# Editing a minibinder against a bacterial deaminase-reductase domain protein

The target is a bacterial bifunctional deaminase-reductase C-terminal domain-containing protein.

Target sequence: MRKVVLNLAVSLDGFIEGPNGEYDWCLTDQDYGMAEFFTTTDTIFIGRKSYEMVAGMEDEYFPAIQKIYVFSDTLSPVAHEKVEVVTKDSFDNEVKAILNSEGANIWMFGGASLISAFIERKMISQMILSVHPVILGGGKPLFQNITSKVDLLLVDTKTYDTGLVQLNYVLKPEFDHALFDTTL

Starting binder: MEDSPEEKTLKAVFLDVDDDDPMFDKMLEALKDPEIREEVKKEAGKRPAFNLVRFHAVVYDIIN

This is the structural model for those sequences.
């Protein structure tokens, strides 16, 4: 089953956007592992508003990506060959089919609502968090509407001389002990 | 009967009305202008490797 990987910048105190919508805190001096990430990733899951930010520029921004799935009930069909719209009614069937298809990893792009929906459904496999050396004190939280704790296993860290710390977590798979005990 | 957390979060994705982000909306409005889109492409091309983490910073810098 294909991995769904969260990969984004975050402040030390857990925000992806500053209190007044600031993005000037994001380090842009190097790629911070994105080139390597794209060697294992060929698909994007993206929300409607986030997609509108990149619409018309998909090939320039995502040259390594072969397919983009936009989650929306309201977006008109997109002429771009890489882009497909997933509706609420088709969500369960289409996501299941995508995860069981052939392909590389899937980048969970965002926004925050789509991330929350996938976390609640236990569909996020891995998180690559580029923790910036900044305390924003407010803004848009990375994690919203999470109703129960989610246990993580740290599998790698990388530190940069800029003060950015990259954390690589996998989400612990659900373990059902009852399935293994049915032979008793 | 109240929706499960799974159903509530999925509904929020597709309703769009709960995503209140004035700066993001300002960026979307600005990107309707083809000249701004071309400037974003130029500025993004100056980076060592363009990635999404920096895309929002480029748009933010151009409109502010």
């Amino acid at each position: 089953m294909r991995k769904v990987v969260l990969n984004l910048a975050v402040s030390l105190d857990g925000f992806i956007e500053g209190p007044n919508g600031e993005y000037d805190w994001c380090l842009t001096d190097q790629d911070y592992g994105m080139a390597e990430f794209f060697t294992t990733t060929d698909t994007i899951f993206i929300g409607r508003k986030s997609y509108e930010m990149v619409a018309g520029m998909e090939d320039e921004y995502f040259p390594a990506i072969q397919k983009i799935y936009v989650f929306s009930d309201t977006l008109s069909p997109v002429a771009h060959e890489k882009v497909e719209v997933v509706t609420k009614d088709s969500f369960d069937n289409e996501v299941k089919a995508i995860l069981n298809s052939e392909g590389a990893n899937i980048w969970m792009f965002g926004g925050a609502s789509l991330i929350s929906a996938f976390i609640e459904r236990k569909m996020i496999s891995q998180m690559i968090l580029s923790v910036h050396p900044v305390i924003l004190g407010g803004g848009k939280p990375l994690f919203q509407n999470i109703t129960s704790k989610v246990d993580l296993l740290l599998v790698d860290t990388k530190t940069y001389d800029t003060g950015l710390v990259q954390l690589n977590y996998v989400l612990k798979p659900e373990f059902d002990h009852a399935l293994f005990d049915t032979t008793l | 009967m109240e929706d499960s957390p799974e159903e509530k979060t999925l509904k929020a994705v597709f309703l769009d009305v709960d995503d209140d982000d004035p700066m993001f909306d300002k960026m979307l409005e600005a990107l309707k202008d083809p000249e701004i889109r071309e400037e974003v492409k130029k500025e993004a091309g100056k980076r060592p490797a363009f990635n999404l983490v920096r895309f929002h910073a480029v748009v933010y810098d151009i409109i502010n």

All structures and binding effects here are model predictions, so experiments might show something different.

## Round 1: E6L+F55R

What happens when the binder takes E6L in helix 1 and F55R in helix 4? The variant underperforms in silico, so the starting design remains the baseline.

Binder E6 lay against target E120 and R121, and binder F55 against target M53, V54 and Y61. The variant cannot be placed reliably, leaving its contacts unknown. A charge in that hydrophobic patch is a plausible cause, though neither edit is tested alone.

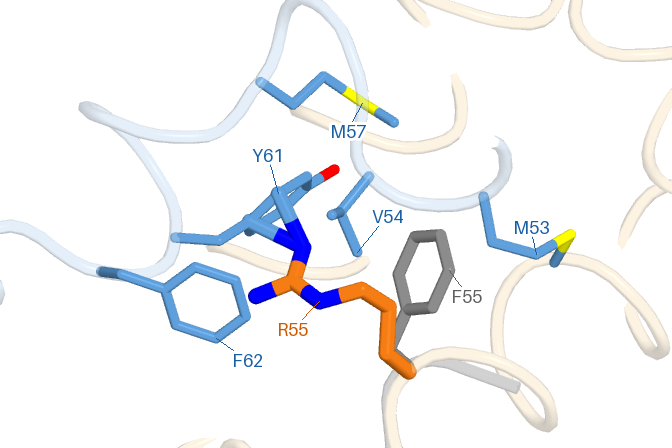
F55R beside target M53, V54 and Y61, with the old side chain gray, the new one orange and target residues blue. Only one of the repeated predictions is pictured each time, with dashes for its possible hydrogen bonds; the text goes by what most predictions agree on, which may be fewer bonds.

## Round 2: F14N+R47M

How about F14N in helix 1 with R47M in helix 3? The prediction hardly moves, and the baseline stays.

Binder F14 sat in a target pocket including F71, K88 and F91, whereas N14 finds no lasting partner. Binder M47 touches target T28, as the arginine did. The pose shifts, bringing binder V13 to target F91 and binder L15 to target F71, which may compensate for the missing ring.

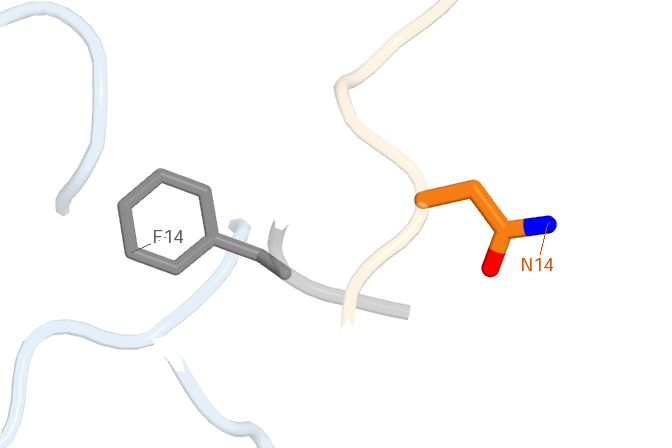
F14N, with the old binder laid onto the new pose and no target residue near enough to draw.

## Round 3: F24E

What does F24E, a ring exchanged for an acid in helix 2, do? It brings a large predicted gain and becomes the baseline.

Binder F24 rested on target K49, S50 and M53. Glutamate still touches K49 and M53, and adds salt bridges to target K49 and K140. Pairing with these lysines seems to outweigh having the target's acidic E17 nearby.

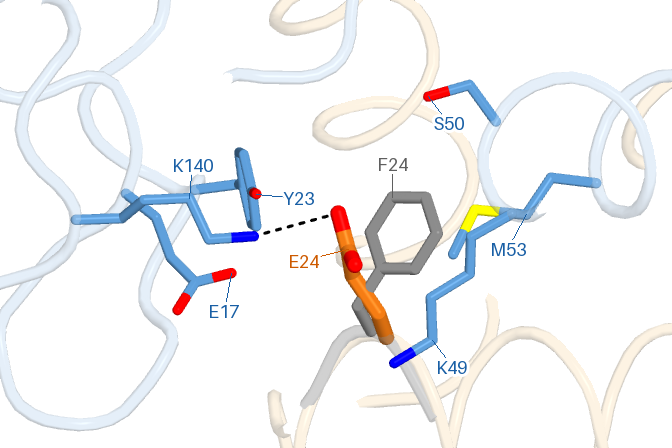
F24E among target E17, K49, M53 and K140.

## Round 4: D21R+R54M

Where do D21R, in the loop before helix 2, and R54M, in helix 4, take us? To a large predicted loss, so neither is kept.

Binder D21 formed a salt bridge with target K140; arginine instead faces like charges on target K49 and K140. Binder M54 touches target C26 and T28 but lacks R54's hydrogen bonds to the target backbone at Q30 and D31. Either change could be costly.

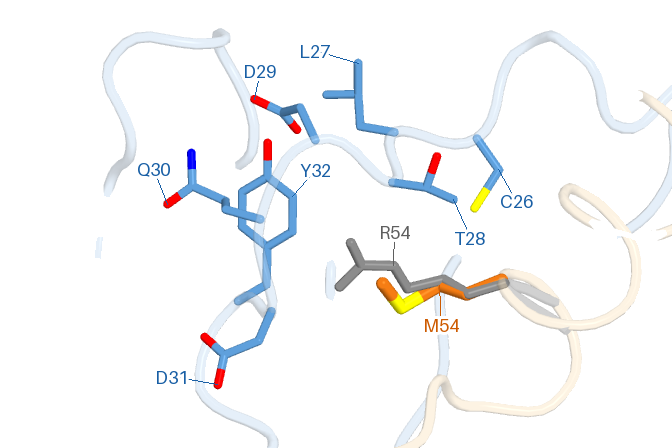
R54M beside the target stretch from C26 to Y32.

## Round 5: P5T+V53D

What would you expect from P5T in helix 1 and V53D in helix 4? The pair underperforms in silico and is dropped.

Binder position 5 touches target T147 either way. Binder V53 nestled among target A9, I16, Y23, W25 and C26, while aspartate keeps only A9, hydrogen bonding to its backbone. That bond probably cannot repay the cost of stripping water from a charge in a largely nonpolar pocket.

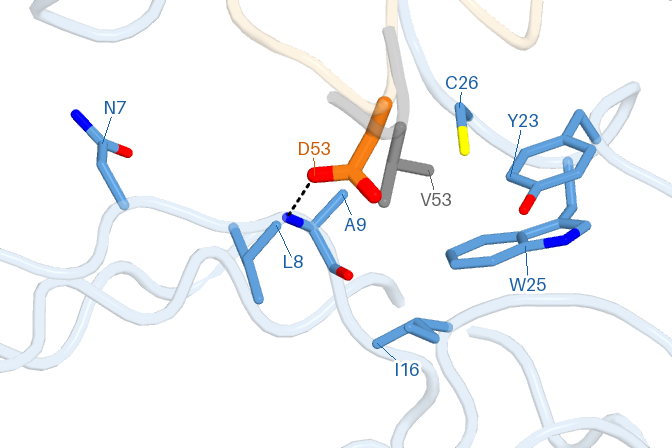
V53D with target A9, I16, Y23, W25 and C26.

## Round 6: K41M

Does K41M, which removes a charge from helix 3, matter? The variant is about level in silico, leaving the baseline unchanged.

Methionine lies along target M57 and E60 just as lysine did, suggesting that a long side chain can serve here without a charge.

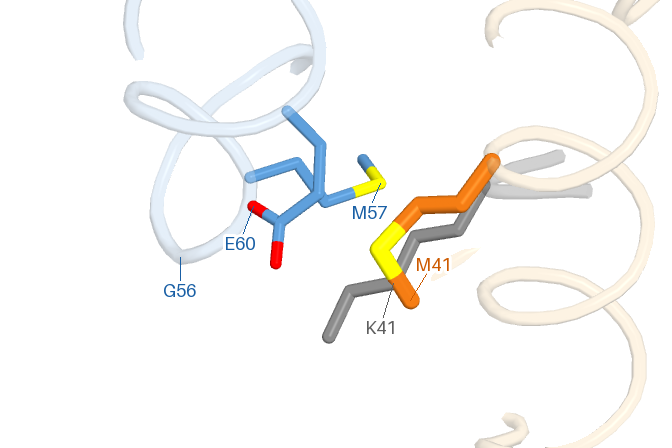
K41M next to target G56, M57 and E60.

## Round 7: D16W

And if the loop after helix 1 takes D16W? The predicted loss is large, and the aspartate stays.

Binder D16 made a salt bridge with target R48. Tryptophan instead occupies the target pocket around F71 and F91, where binder F14 sat in the starting design, and binder P5 and E6 lose contacts. The bulky ring appears to pull helix 1 out of place.

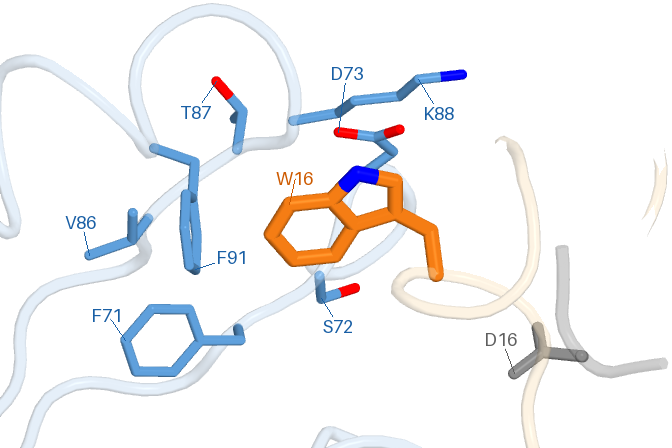
D16W with target F71, D73, K88 and F91, the old binder laid onto the new pose.

## Round 8: P48G+H56M

How does the binder fare with P48G in the loop after helix 3 and H56M in helix 4? It outperforms the baseline in silico, and both edits carry forward.

Neither residue at binder position 48 holds a steady contact, and binder M56 meets target Y23 and M53 as histidine did. Nearby, binder F50 gains target F38, and binder N51 gains target W107. A freer loop or a better hydrophobic fit could be responsible.

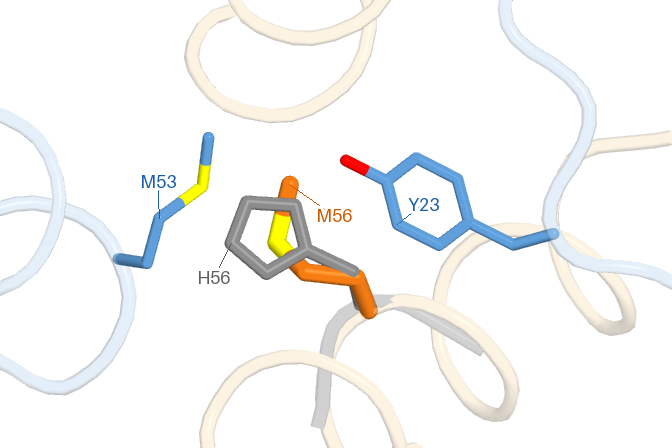
H56M beside target Y23 and M53.

## Round 9: R37E

What follows from R37E, a charge reversal in helix 3? Essentially no predicted change, so the baseline keeps its arginine.

Both side chains lean on target M57. That neighbor is uncharged, which may explain the indifference to sign.

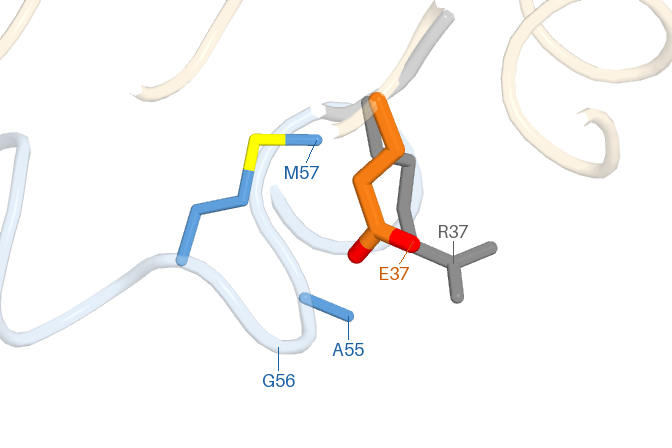
R37E near target A55, G56 and M57.

## Round 10: D21L+K41A

What if the binder trades two charges for nonpolar groups, with D21L+K41A? The result is a predicted loss, and both edits are set aside.

Binder L21 only grazes target K140, where aspartate had a salt bridge, and binder E24 loses its bridge to target K49. Binder A41 keeps target M57 but gives up the bridge to E60 and a backbone hydrogen bond to Y61. The tolerance of K41M points toward position 21, but that was an earlier baseline, and alanine is much shorter.

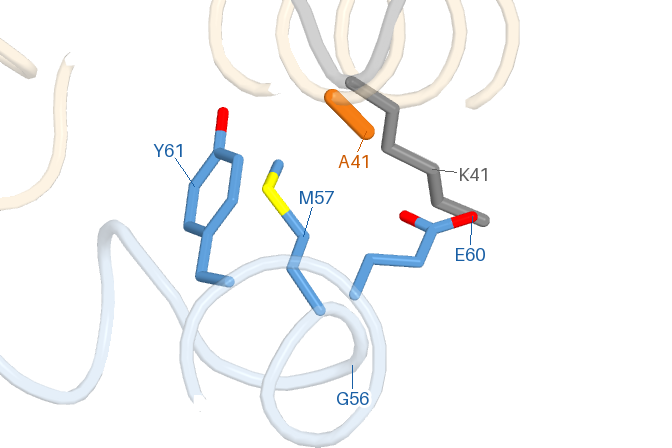
K41A with target M57, E60 and Y61.

## Round 11: M56V

How does M56V, one hydrophobic residue for another in helix 4, compare? Valine underperforms in silico, so methionine remains.

Binder M56 spanned target Y23 and M53, as histidine had before it. The short, branched valine touches only Y23, so reach probably matters here.

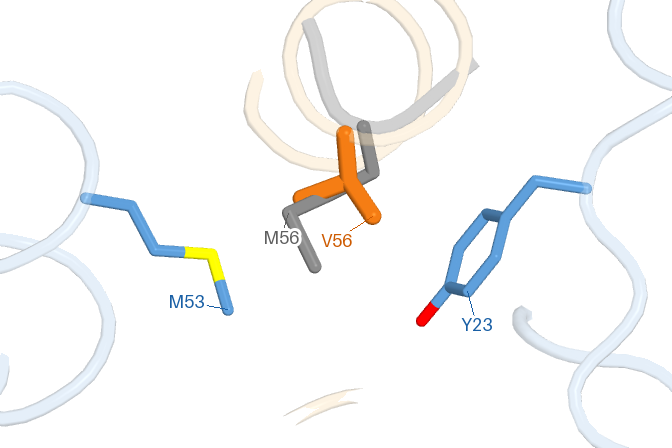
M56V alongside target Y23 and M53.

## Round 12: N51H

Does N51H, just before helix 4, shift the balance? The prediction is roughly a tie, and the baseline holds.

Binder N51 touched target L8 and W107, while histidine touches N7, L8 and A9. This looks like an even trade of neighbors.

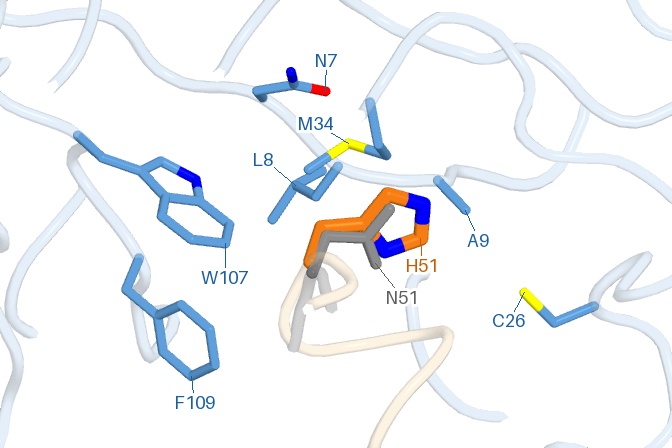
N51H among target N7, L8, A9 and W107.

## Round 13: T9L+G45I

What comes of T9L in helix 1 together with G45I in helix 3? A predicted gain, making this variant the baseline.

Binder T9 touched only target A117, whereas leucine also covers S116 and E120. Binder G45 scarcely reached target Y61, whereas isoleucine rests on E60 and Y61. Binder E6 also gains a salt bridge to target R121. Both larger side chains plausibly fill spare room, though their contributions cannot be separated.

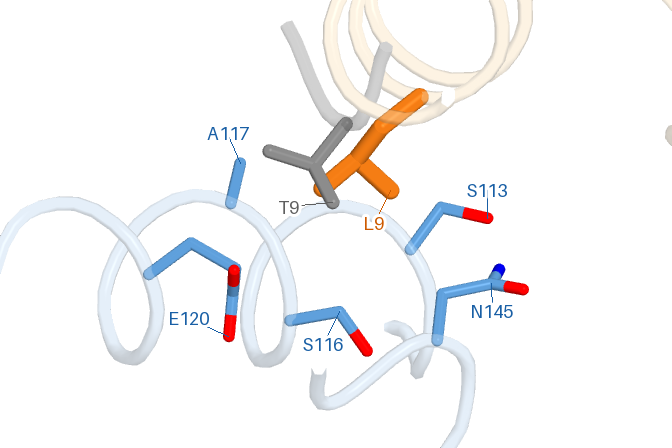
T9L beside target S116, A117 and E120.

## Round 14: L9Y+K41Y

What about tyrosines in helices 1 and 3, with L9Y+K41Y? This variant underperforms by a wide margin in silico and is discarded.

Binder Y9 leaves target S116, A117 and E120 to hydrogen bond with N145. Binder Y41 exchanges the salt bridge to target E60 for a hydrogen bond to the M53 backbone. The rings may be too bulky for the sites their predecessors occupied.

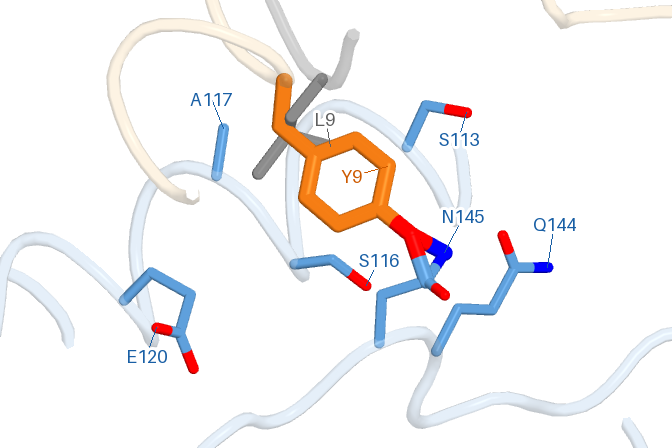
L9Y with target S116, A117, E120 and N145.

## Round 15: R37P

How does helix 3 respond to R37P? With a large predicted loss, so the baseline stands.

In this baseline, binder R37 touches target M57 and hydrogen bonds to the backbone of E52, M53 and A55. The variant has no trustworthy pose. Since glutamate was tolerated earlier, the likelier trouble is proline itself, which lacks the backbone NH that a helix uses.

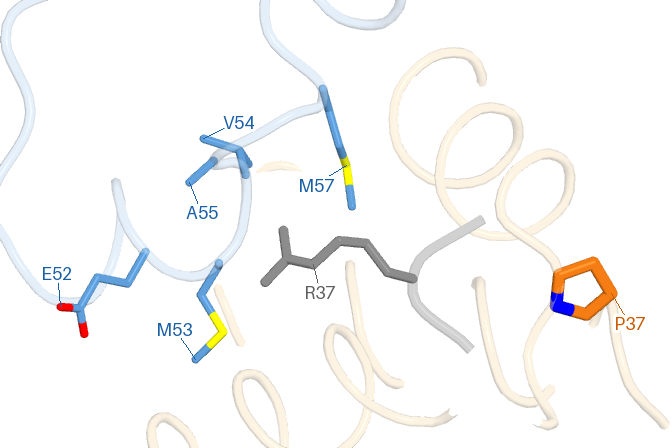
R37P laid onto the earlier design's pose, near target E52, M53, A55 and M57.

## Round 16: L31Y+R54L

Which way do L31Y in helix 2 and R54L in helix 4 move the design? Together they underperform in silico, and neither carries forward.

Binder Y31 keeps leucine's contact with target M53 and adds a hydrogen bond to its backbone. Binder L54 touches target A9, C26 and T28 but cannot make arginine's bonds to the L27 and D31 backbone. As in round 4, losing such bonds may hurt, though a second edit again clouds the cause.

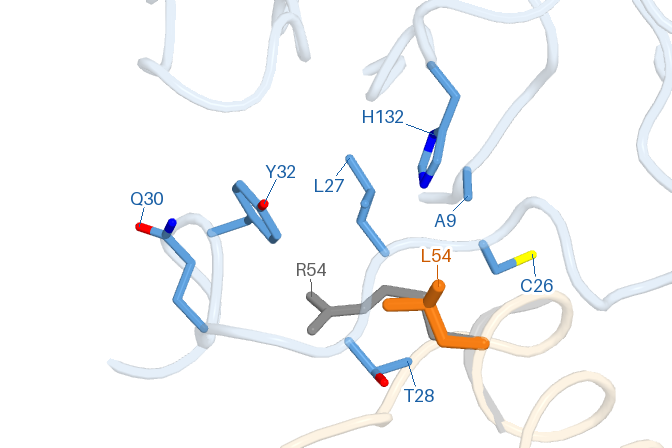
R54L near target A9, C26, L27 and T28.

## Round 17: V13I+R47K

Do the conservative edits V13I+R47K, in helices 1 and 3, make a difference? Hardly any in silico, so the baseline is retained.

Binder I13 meets target S113 and L114 as valine did. Binder K47 stays against target T28 without arginine's hydrogen bond, which suggests that this bond contributes little.

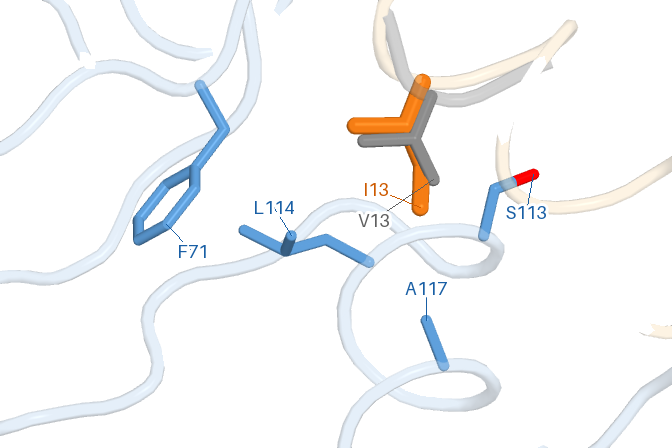
V13I beside target F71, S113, L114 and A117.

## What this target wants

The best design is the baseline from round 13. It carries T9L+F24E+G45I+P48G+H56M and far outperforms the start in silico, with a confidently modelled interface.

Final binder: MEDSPEEKLLKAVFLDVDDDDPMEDKMLEALKDPEIREEVKKEAIKRGAFNLVRFMAVVYDIIN

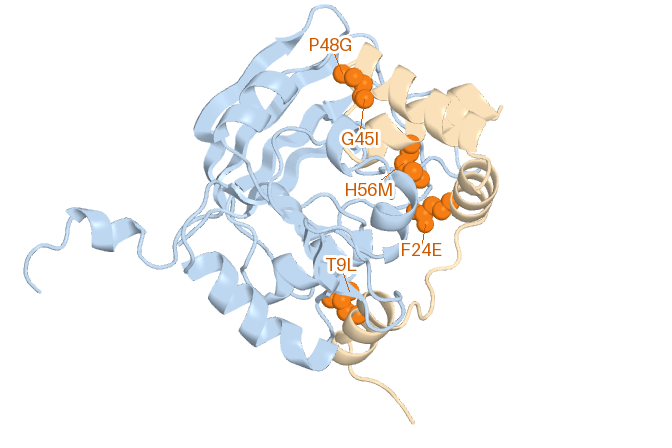
The final complex, with the target pale blue, the binder pale orange and side chains that differ from the start as orange spheres.

The predictions favor acidic binder residues facing target R48, K49 and K140. Binder E24 is the clearest case, supported by D16, D19, D21 and D25.

Elsewhere they favor hydrophobic side chains sized to their sites: binder V53 in the pocket by target A9 and W25, binder F55 against target M53 and Y61, and a long residue such as binder M56 across target Y23 and M53. Binder L9 and I45 are favored as a pair, and G48 alongside M56. Arginine seems suited to binder position 54, where it bonds to the target backbone. Binder F14 fills a pocket, yet appears replaceable when the pose adjusts.

The predictions argue against tryptophan at binder position 16, proline at 37 and a short side chain at 56. Less certainly, because the edits came in pairs, they disfavor charges at 53 or 55, tyrosines at 9 and 41, and giving up the acid at 21 or the arginine at 54.